# Redesigning an antibody against a LytTR family protein

The target is a putative LytTR family DNA-binding protein from Flavihumibacter petaseus, and the binder is an antibody Fv.

Target sequence: MENETIMQIDQIWVRKRGSLIPVPVMAIQYISVVNQHCMIHAGEFTLQVRYNLGTLQEWLPNDVFFRVHRKYVVNAKFVTTLRRNSVNIGEMQFPLSRANRRRLFEVLSQNRIGRRRRKASKPGLGA

Starting antibody: VH: EVQLQESGPSLVKPSQTLSLTCSVTGDSIEKGSWSWIRKFPGNKLEYMGYIAYNDYTYYHPSLKSRISITRDTSKNQYYLQLNSVTTEDTATYYCASSGLSVWGAGTTVTVSS VL: DIVLTQSPATLSVTPGDSVSLSCRASQSVDSNLHWYQQKSHESPRLLIKYASQRASGIPSRFSGSGSGTDFTLSINSVETEDFGMYFCQQNDEELLTFGGGTKLEIK

This is the structural model for those sequences.
């Protein structure tokens, strides 16, 4: 399990068809598991990759990207509607447990996504 | 529901800057990503770029030296600026919502002396 | 750049005919291929997303198939309102590209 400090260069690198492909972190809307691979929905493009969801989640800022279901990670900045048992990014609806809802609700209702990651205790890192 | 409308000049002289506004209603541009696309005479479509949350931008490589996409969330508008235009920039310009799912009506811009 | 090649460039048909429009990508785009219709004096309308999923409000006579490099838009029993331009578009990378289009016209 790799827990290296994330460089604040605004992208991650994923392997696809033998190549390393850069994915801009700020463009990622959500990540889903479909069949036996992950789909990264980044900005206007979609990338199918062979990583498990937990691995991809570890590469992303945890105060912005939330695991809402065993098959879904969402970027809170792209959430359009929060419901009792689901969350939306535009037309996409994702199942949401009560436990995950509470944390996401607090972040969204305070409009403070990213402020909890300011560099108070880790110089050189930022959101 | 979601509606987009382009506005700006219909005629621009060569070497000038083309500036367009996309006004969005029925959704907030504070979230999602917001694109500009143009259609040349002859029906060729070209994706120009987008702006997303935190003002992340992507630009077509051939336009990168002269394009700018910006937004004003208080007005729910986003903008296209294309510097140093030539007659080859004559096109119909569209704005579009995330996933290119809803397009504006388009505005035709002619670059002519 | 991922180049999308559409064929034929023009397809002349009689209403009631069934037709297939082809889009070929210069490299695999998995299922990240979408279809748009544009009628005269209108903006593009999303028909099919992700190769085979009809967009909201699109009649069932439109269907899409394919993956990788070869994609097909099928229109069963063409109606008079279906005449116009059809474009494919890929989003397998950040530089989105469109095909050159197929004009569907009345014979």
């Amino acid at each position: 399990m790799e827990n290296e400090t994330i460089m604040q260069i605004d992208q991650i690198w994923v392997r696809k068809r033998g190549s390393l492909i850069p994915v801009p972190v700020m463009a990622i809307q959500y990540i889903s598991v479909v069949n036996q691979h992950c789909m990264i929905h980044a900005g206007e493009f979609t990338l199918q990759v062979r990583y498990n969801l937990g691995t991809l989640q570890e590469w992303l800022p945890n105060d912005v990207f939330f695991r809402v279901h065993r098959k879904y990670v969402v970027n809170a900045k792209f959430v359009t509607t929060l419901r009792r048992n689901s969350v939306n990014i535009g037309e996409m609806q994702f199942p949401l447990s009560r436990a995950n809802r509470r944390r996401l609700f607090e972040v969204l209702s305070q409009n403070r996504i990213g402020r909890r990651r300011r560099k108070a205790s880790k110089p050189g890192l930022g959101a | 529901e979601v509606q987009l409308q382009e506005s700006g000049p219909s005629l621009v002289k060569p070497s000038q800057t083309l500036s367009l506004t996309c006004s969005v209603t029925g959704d907030s541009i504070e979230k999602g990503s917001w694109s500009w696309i143009r259609k040349f005479p002859g029906n060729k479509l070209e994706y120009m770029g987008y702006i997303a949350y935190n003002d992340y931008t992507y630009y077509h490589p051939s336009l990168k030296s002269r394009i700018s996409i910006t937004r004003d969330t208080s007005k729910n508008q986003y903008y296209l600026q294309l510097n140093s235009v030539t007659t080859e920039d004559t096109a119909t310009y569209y704005c579009a919502s995330s996933g290119l799912s809803v397009w504006g009506a388009g505005t035709t811009v002619t670059v002519s002396s | 750049d991922i180049v999308l090649t559409q064929s034929p460039a023009t397809l002349s048909v009689t209403p009631g005919d069934s037709v297939s429009l082809s889009c070929r990508a210069s490299q695999s785009v998995d299922s990240n291929l979408h279809w748009y219709q544009q009628k005269s004096h209108e903006s593009p309308r999303l028909l099919i997303k992700y190769a085979s999923q009809r967009a909201s409000g699109i009649p069932s006579r439109f269907s899409g198939s394919g993956s990788g490099t070869d994609f097909t838009l099928s229109i069963n029993s063409v109606e008079t309102e279906d005449f116009g331009m059809y474009f494919c578009q890929q989003n397998d990378e950040e530089l989105l590209t469109f095909g050159g289009g197929t004009k569907l016209e009345i014979k």

The site spans a loop and strand from Gly43 to Thr46, flanked by basic Lys16 and Arg17 and by a largely hydrophobic patch around Met26 and Phe78. Antibody residues are marked VH or VL and numbered sequentially along each chain; unmarked residues are the target's. All structures and binding effects here are computed and would need confirming by experiment.

The starting antibody is the first lead, and each variant is built on and compared with the current lead.

## VH Y53F and VL N32D

Q: VH Tyr53 packs against Met26 and Phe78, VL Asn32 against Thr46, and they hydrogen-bond to the Met26 and Thr46 backbones respectively. Are VH Y53F and VL N32D good or bad for predicted binding?

A: Very bad, and no reliable pose emerges. Both changes remove a hydrogen-bond donor, which may explain it, though their effects cannot be separated.

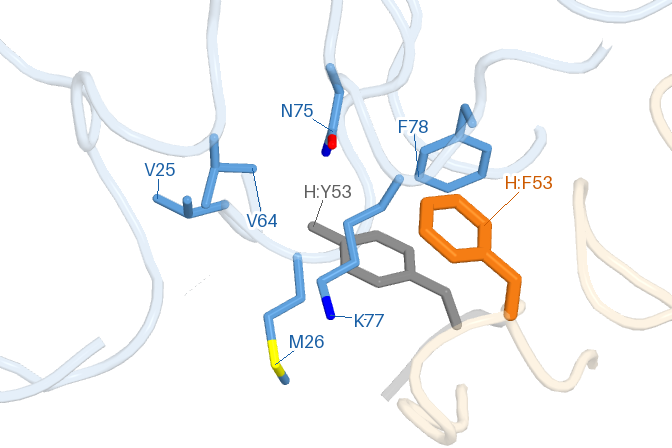
VH Y53F is overlaid on the starting pose near Met26 and Phe78, with the old side chain gray, the new one orange and target residues blue. Throughout, dashed lines are the polar contacts of just the one model drawn; only those that persist from model to model count as bonds in the text.

## VH K31E, VL N91H and VL E94M

Q: VH Lys31 hydrogen-bonds to the Val79 backbone, VL Asn91 to the Glu44 and Thr46 backbones, and VL Asn91 and VL Glu94 both lie against Phe45. What would you expect from VH K31E, VL N91H and VL E94M?

A: Expect much weaker binding, with no dependable placement. Glutamate cannot donate lysine's hydrogen bond, and histidine may crowd the target strand.

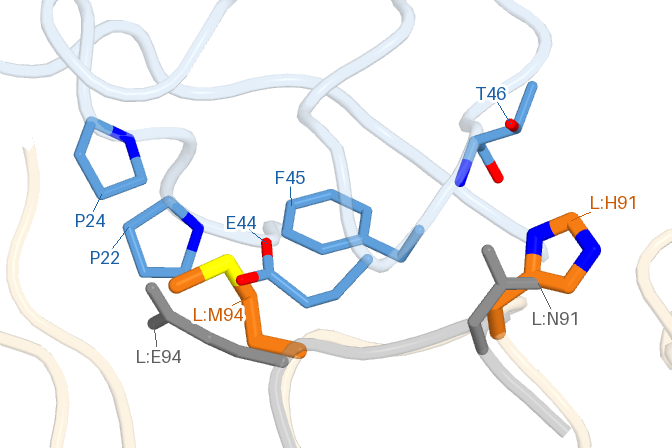
VL N91H and VL E94M appear beside Glu44, Phe45 and Thr46.

## VH T57P and VH S101K

Q: Neither VH Thr57 nor VH Ser101 touches the target consistently. Do VH T57P and VH S101K make a weaker predicted binder?

A: No, a stronger one, which becomes the current lead. VH Lys101 forms a salt bridge with Glu91, the likeliest source of the gain, although VH Pro57 could help indirectly. VH Tyr58 and VL Leu96 now meet Phe45 in place of VL Glu94.

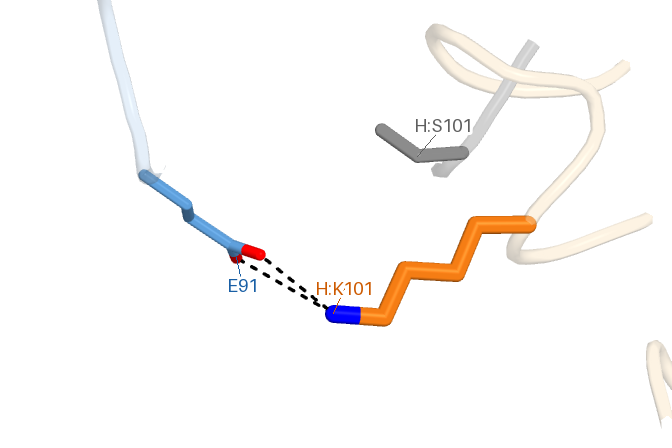
VH S101K is shown with Glu91.

## VH G99D and VL S31T

Q: The VH Gly99 backbone hydrogen-bonds to Glu44, while VL Ser31 has no lasting contact. Do VH G99D and VL S31T loosen the modelled hold on the target?

A: Yes, greatly, leaving the pose uncertain. Aspartate adds bulk and negative charge beside Glu44, so repulsion is a plausible cause.

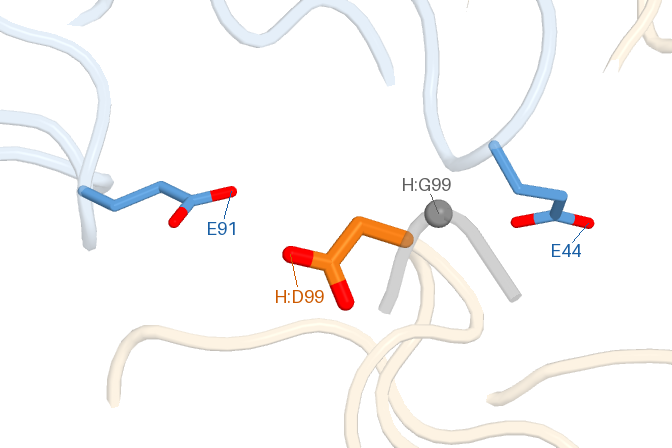
VH G99D is shown with Glu44 and Glu91.

## VH Y53R and VL V29I

Q: In the current lead, VH Tyr53 rests on Lys77 and Phe78, and VL Val29 grazes Arg17. Do VH Y53R and VL V29I raise, lower or preserve predicted binding?

A: They lower it. VH Arg53 keeps the packing and hydrogen-bonds to the Lys77 backbone, but may be uncomfortable beside another positive charge. VL Ile29 still only grazes Arg17, and VL Ser28 loses a hydrogen bond to that arginine.

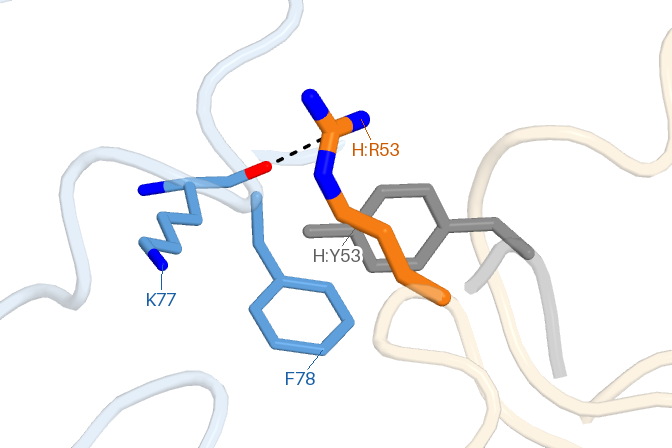
VH Y53R appears beside Lys77 and Phe78.

## VH G32N, VH Y56F and VL L95H

Q: VH Gly32 has no regular contact, VH Tyr56 covers Pro24, Met26 and Ala27, and VL Leu95 brushes Phe45. Do VH G32N, VH Y56F and VL L95H reduce computed binding?

A: Yes, they reduce it. VH Phe56 loses Ala27, while VH Asn32 just reaches Ile89 and VL His95 brushes Phe45. These small differences do not clearly explain the decline.

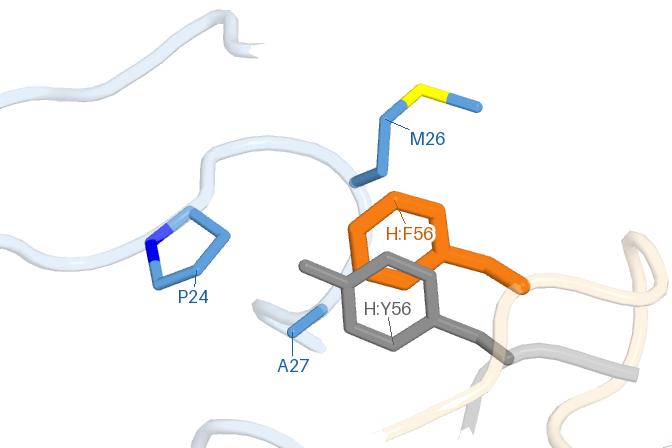
VH Y56F is shown with Pro24, Met26 and Ala27.

## VH Y50L and VL S28N

Q: VH Tyr50 lies against Gly43 and Glu44, and VL Ser28 hydrogen-bonds to Arg17. Are VH Y50L and VL S28N good or bad for predicted binding?

A: Very bad, with no trustworthy pose. Branched leucine may fit the Gly43 loop less well than a flat ring, or asparagine may disturb the Arg17 contact.

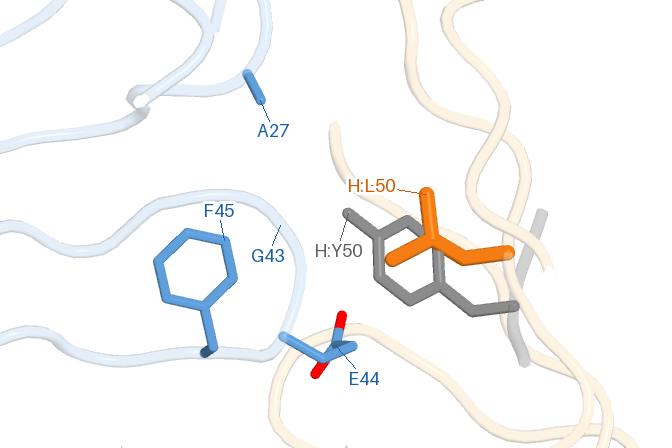
VH Y50L appears near Gly43, Glu44 and Phe45.

## VH K101R, VL Y50S and VL D92Q

Q: VH Lys101 pairs with Glu91, VL Tyr50 packs against and hydrogen-bonds to Thr46, and VL Asp92 pairs with Lys16 and Arg17. What would you expect from VH K101R, VL Y50S and VL D92Q?

A: Expect far weaker binding and no clear pose. Arginine keeps its position positive, so the lost ring over Thr46 and the longer, neutral glutamine are likelier suspects.

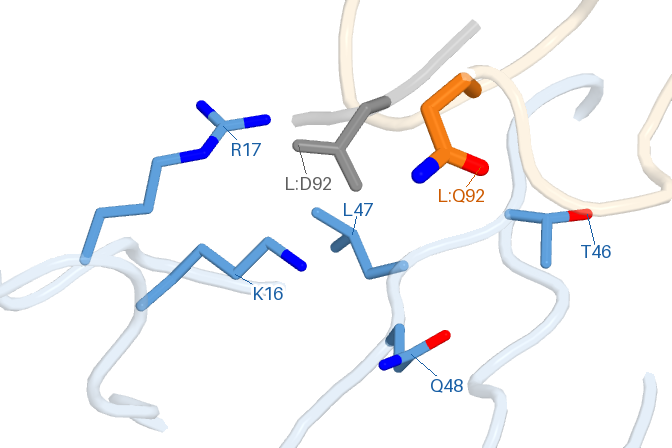
VL D92Q is shown with Lys16, Arg17 and Thr46.

## VH K101H and VL N32H

Q: VH Lys101 pairs with Glu91, and VL Asn32 grips the Thr46 backbone. Do VH K101H and VL N32H make a weaker predicted binder?

A: Yes, much weaker, with no settled placement. The starting antibody adopts a pose without the Glu91 salt bridge, so suspicion falls more on VL His32, which may not reproduce asparagine's hydrogen bond.

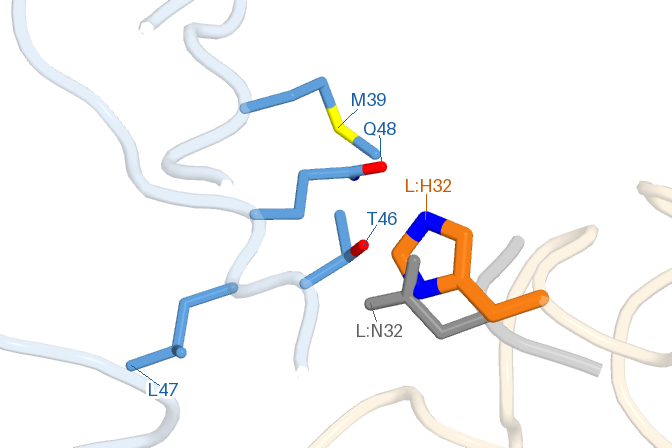
VL N32H appears near Met39, Thr46 and Gln48.

## VH Y56I and VL D92L

Q: VH Tyr56 covers Pro24, Met26 and Ala27, and VL Asp92 pairs with Lys16 and Arg17. Do VH Y56I and VL D92L loosen the modelled hold?

A: Yes, severely, and the pose becomes unreliable. Isoleucine offers less surface than the ring, and leucine may be too bulky and greasy for its polar surroundings.

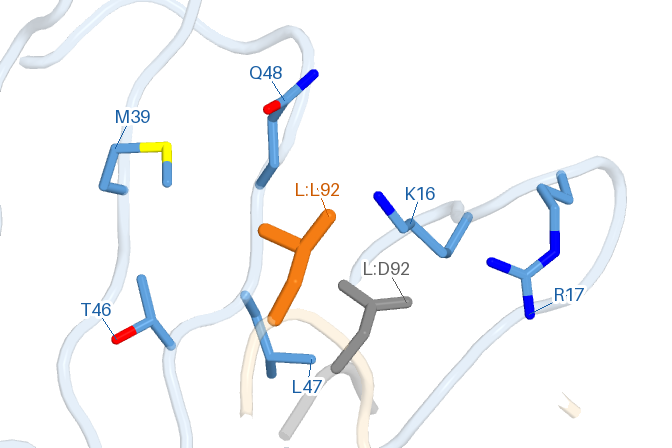
VL D92L is shown with Lys16, Arg17 and Leu47.

## VH A52L, VH Y53L and VL D92S

Q: VH Ala52 has no stable contact, VH Tyr53 rests on Lys77 and Phe78, and VL Asp92 pairs with Lys16 and Arg17. Do VH A52L, VH Y53L and VL D92S raise, lower or preserve predicted binding?

A: They raise it, and this variant becomes the current lead. VH Leu52 reaches Ala27 and Gly43, VH Leu53 keeps the tyrosine's partners, and VH Lys31 gains a hydrogen bond to the Lys77 backbone. The new packing may outweigh losses elsewhere, including VH Tyr56's contact with Ala27.

VL Ser92 only skims Thr46 and Leu47, so the aspartate's salt bridges are dispensable here. Small size may matter more than charge at that position.

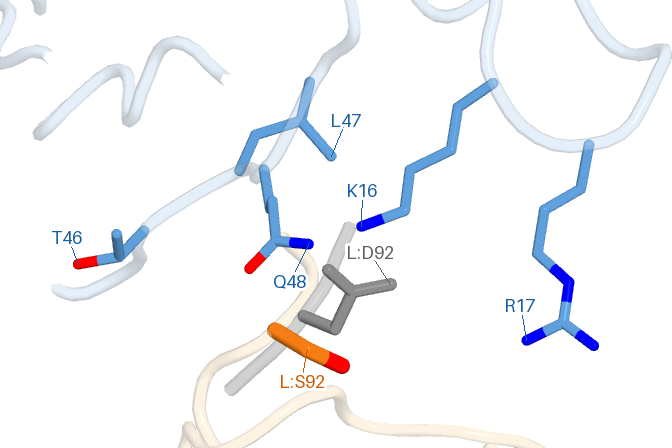
VL D92S appears near Lys16, Arg17, Thr46 and Leu47.

## VH Y50F and VH S98I

Q: VH Tyr50 lies against Gly43 and Glu44, and VH Ser98 grazes Glu44. Do VH Y50F and VH S98I reduce computed binding?

A: Yes, sharply. VH Phe50 adds contact with Phe45 and VH Ile98 brushes Gln29 and Glu44, but the pose shifts and VH Lys31 loses its bond to Lys77. Stripping hydroxyls from around charged Glu44 may be costly.

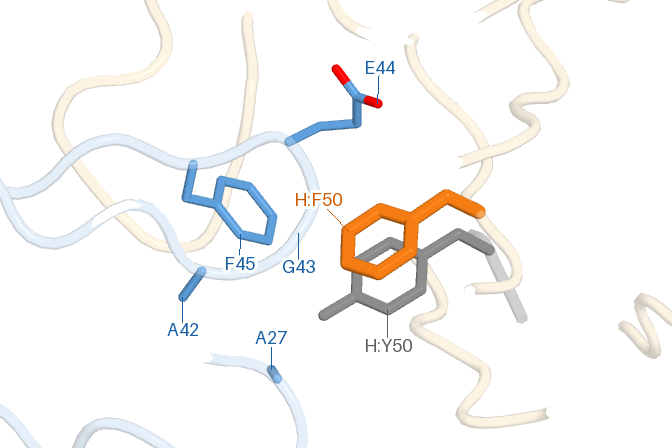
VH Y50F is shown with Gly43, Glu44 and Phe45.

## VH S33L and VH Y56G

Q: VH Ser33 hydrogen-bonds to Glu44, and VH Tyr56 covers Pro24 and Met26. Are VH S33L and VH Y56G good or bad for predicted binding?

A: Bad. VH Leu33 presses on Gly43 and Glu44 without a hydrogen bond, VH Gly56 has no lasting contact, and VH Lys31 loses Lys77 and Phe78. VH Ser35 picks up a bond to Glu44, but the gains apparently fall short.

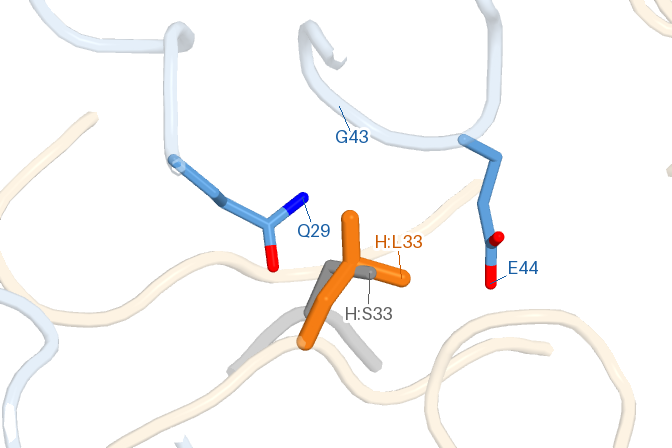
VH S33L appears near Gln29, Gly43 and Glu44.

## VL N32W, VL N91K and VL S92Y

Q: VL Asn32 and VL Asn91 hydrogen-bond along the Glu44 to Thr46 backbone, and VL Ser92 skims Thr46 and Leu47. What would you expect from VL N32W, VL N91K and VL S92Y?

A: Expect much weaker binding, with no convincing pose. Each replacement is larger, and together they probably keep VL from approaching the target strand.

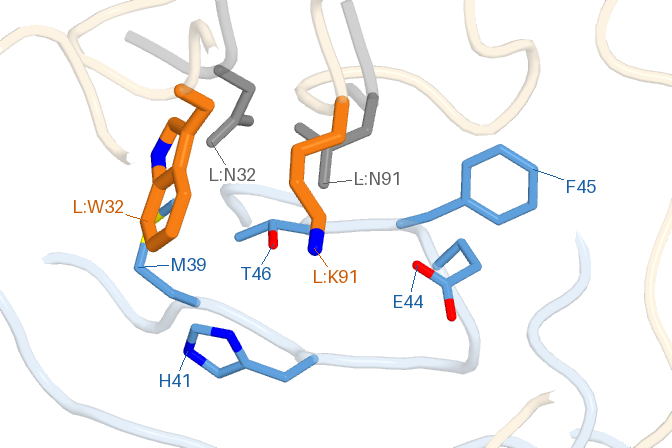
VL N91K and VL N32W are shown with Glu44, Phe45 and Thr46.

## VH S97K and VL D30T

Q: VH Ser97 grazes Glu44, while VL Asp30 pairs with Lys16 and packs against Gln48. Do VH S97K and VL D30T make a weaker predicted binder?

A: Yes, weaker. VH Lys97 finds no steady partner, not even Glu44, and VL Thr30 only brushes Gln48. Losing the Lys16 salt bridge, along with VH Lys31's contacts to Lys77 and Phe78, probably outweighs gains around Met26.

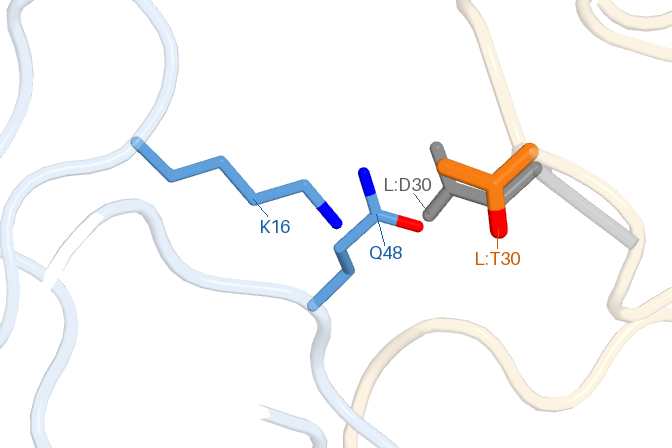
VL D30T appears beside Lys16 and Gln48.

## VH S35N and VH Y56F

Q: VH Ser35 hardly reaches Glu44, and VH Tyr56 covers Pro24 and Met26. Do VH S35N and VH Y56F loosen the modelled hold?

A: No, it becomes firmer, and both changes are kept. The longer VH Asn35 hydrogen-bonds to and packs against Glu44, and VH Phe56 also covers Ala27. VH Leu52 gains Phe78, and VL Glu93 pairs with Arg17. VH Y56F appeared earlier in a weaker variant, so asparagine is the likelier contributor, though neither is tested alone.

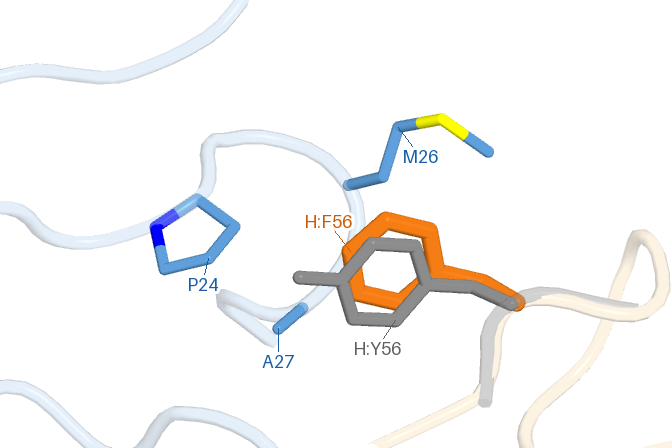
VH Y56F is shown with Pro24, Met26 and Ala27.

## What this target wants from a binder

The best design carries VH S35N, A52L, Y53L, Y56F, T57P and S101K, with VL D92S. It is predicted to bind far better than the starting antibody, through a confidently modelled interface.

Final antibody: VH: EVQLQESGPSLVKPSQTLSLTCSVTGDSIEKGSWNWIRKFPGNKLEYMGYILLNDFPYYHPSLKSRISITRDTSKNQYYLQLNSVTTEDTATYYCASSGLKVWGAGTTVTVSS VL: DIVLTQSPATLSVTPGDSVSLSCRASQSVDSNLHWYQQKSHESPRLLIKYASQRASGIPSRFSGSGSGTDFTLSINSVETEDFGMYFCQQNSEELLTFGGGTKLEIK

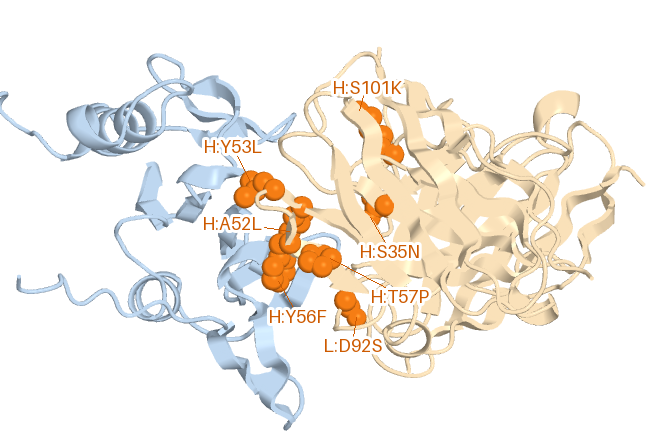
The whole final complex shows the target in pale blue, the binder in pale orange and changed side chains as orange spheres.

Every variant combines changes, so preferences at single positions are inferences. At the centre, the predictions favor hydrogen-bond donors around Glu44, from VH Ser33, VH Asn35 and the VH Gly99 backbone, with VH Tyr50 alongside. VL Asn32, VL Asn91 and VL Tyr50 secure the adjoining strand at Phe45 and Thr46.

The patch from Pro24 to Ala27 and Phe78 favors leucines at VH 52 and 53 and an aromatic ring at VH 56, while VH Lys31 bonds to the nearby backbone. At the edges, complementary charges are favored: VH Lys101 for Glu91, VL Asp30 for Lys16 and VL Glu93 for Arg17.

The predictions argue against acidic or greasy replacements for the small residues around Glu44, a positive charge at VH 53, replacing either VL asparagine, and large side chains at VL 92.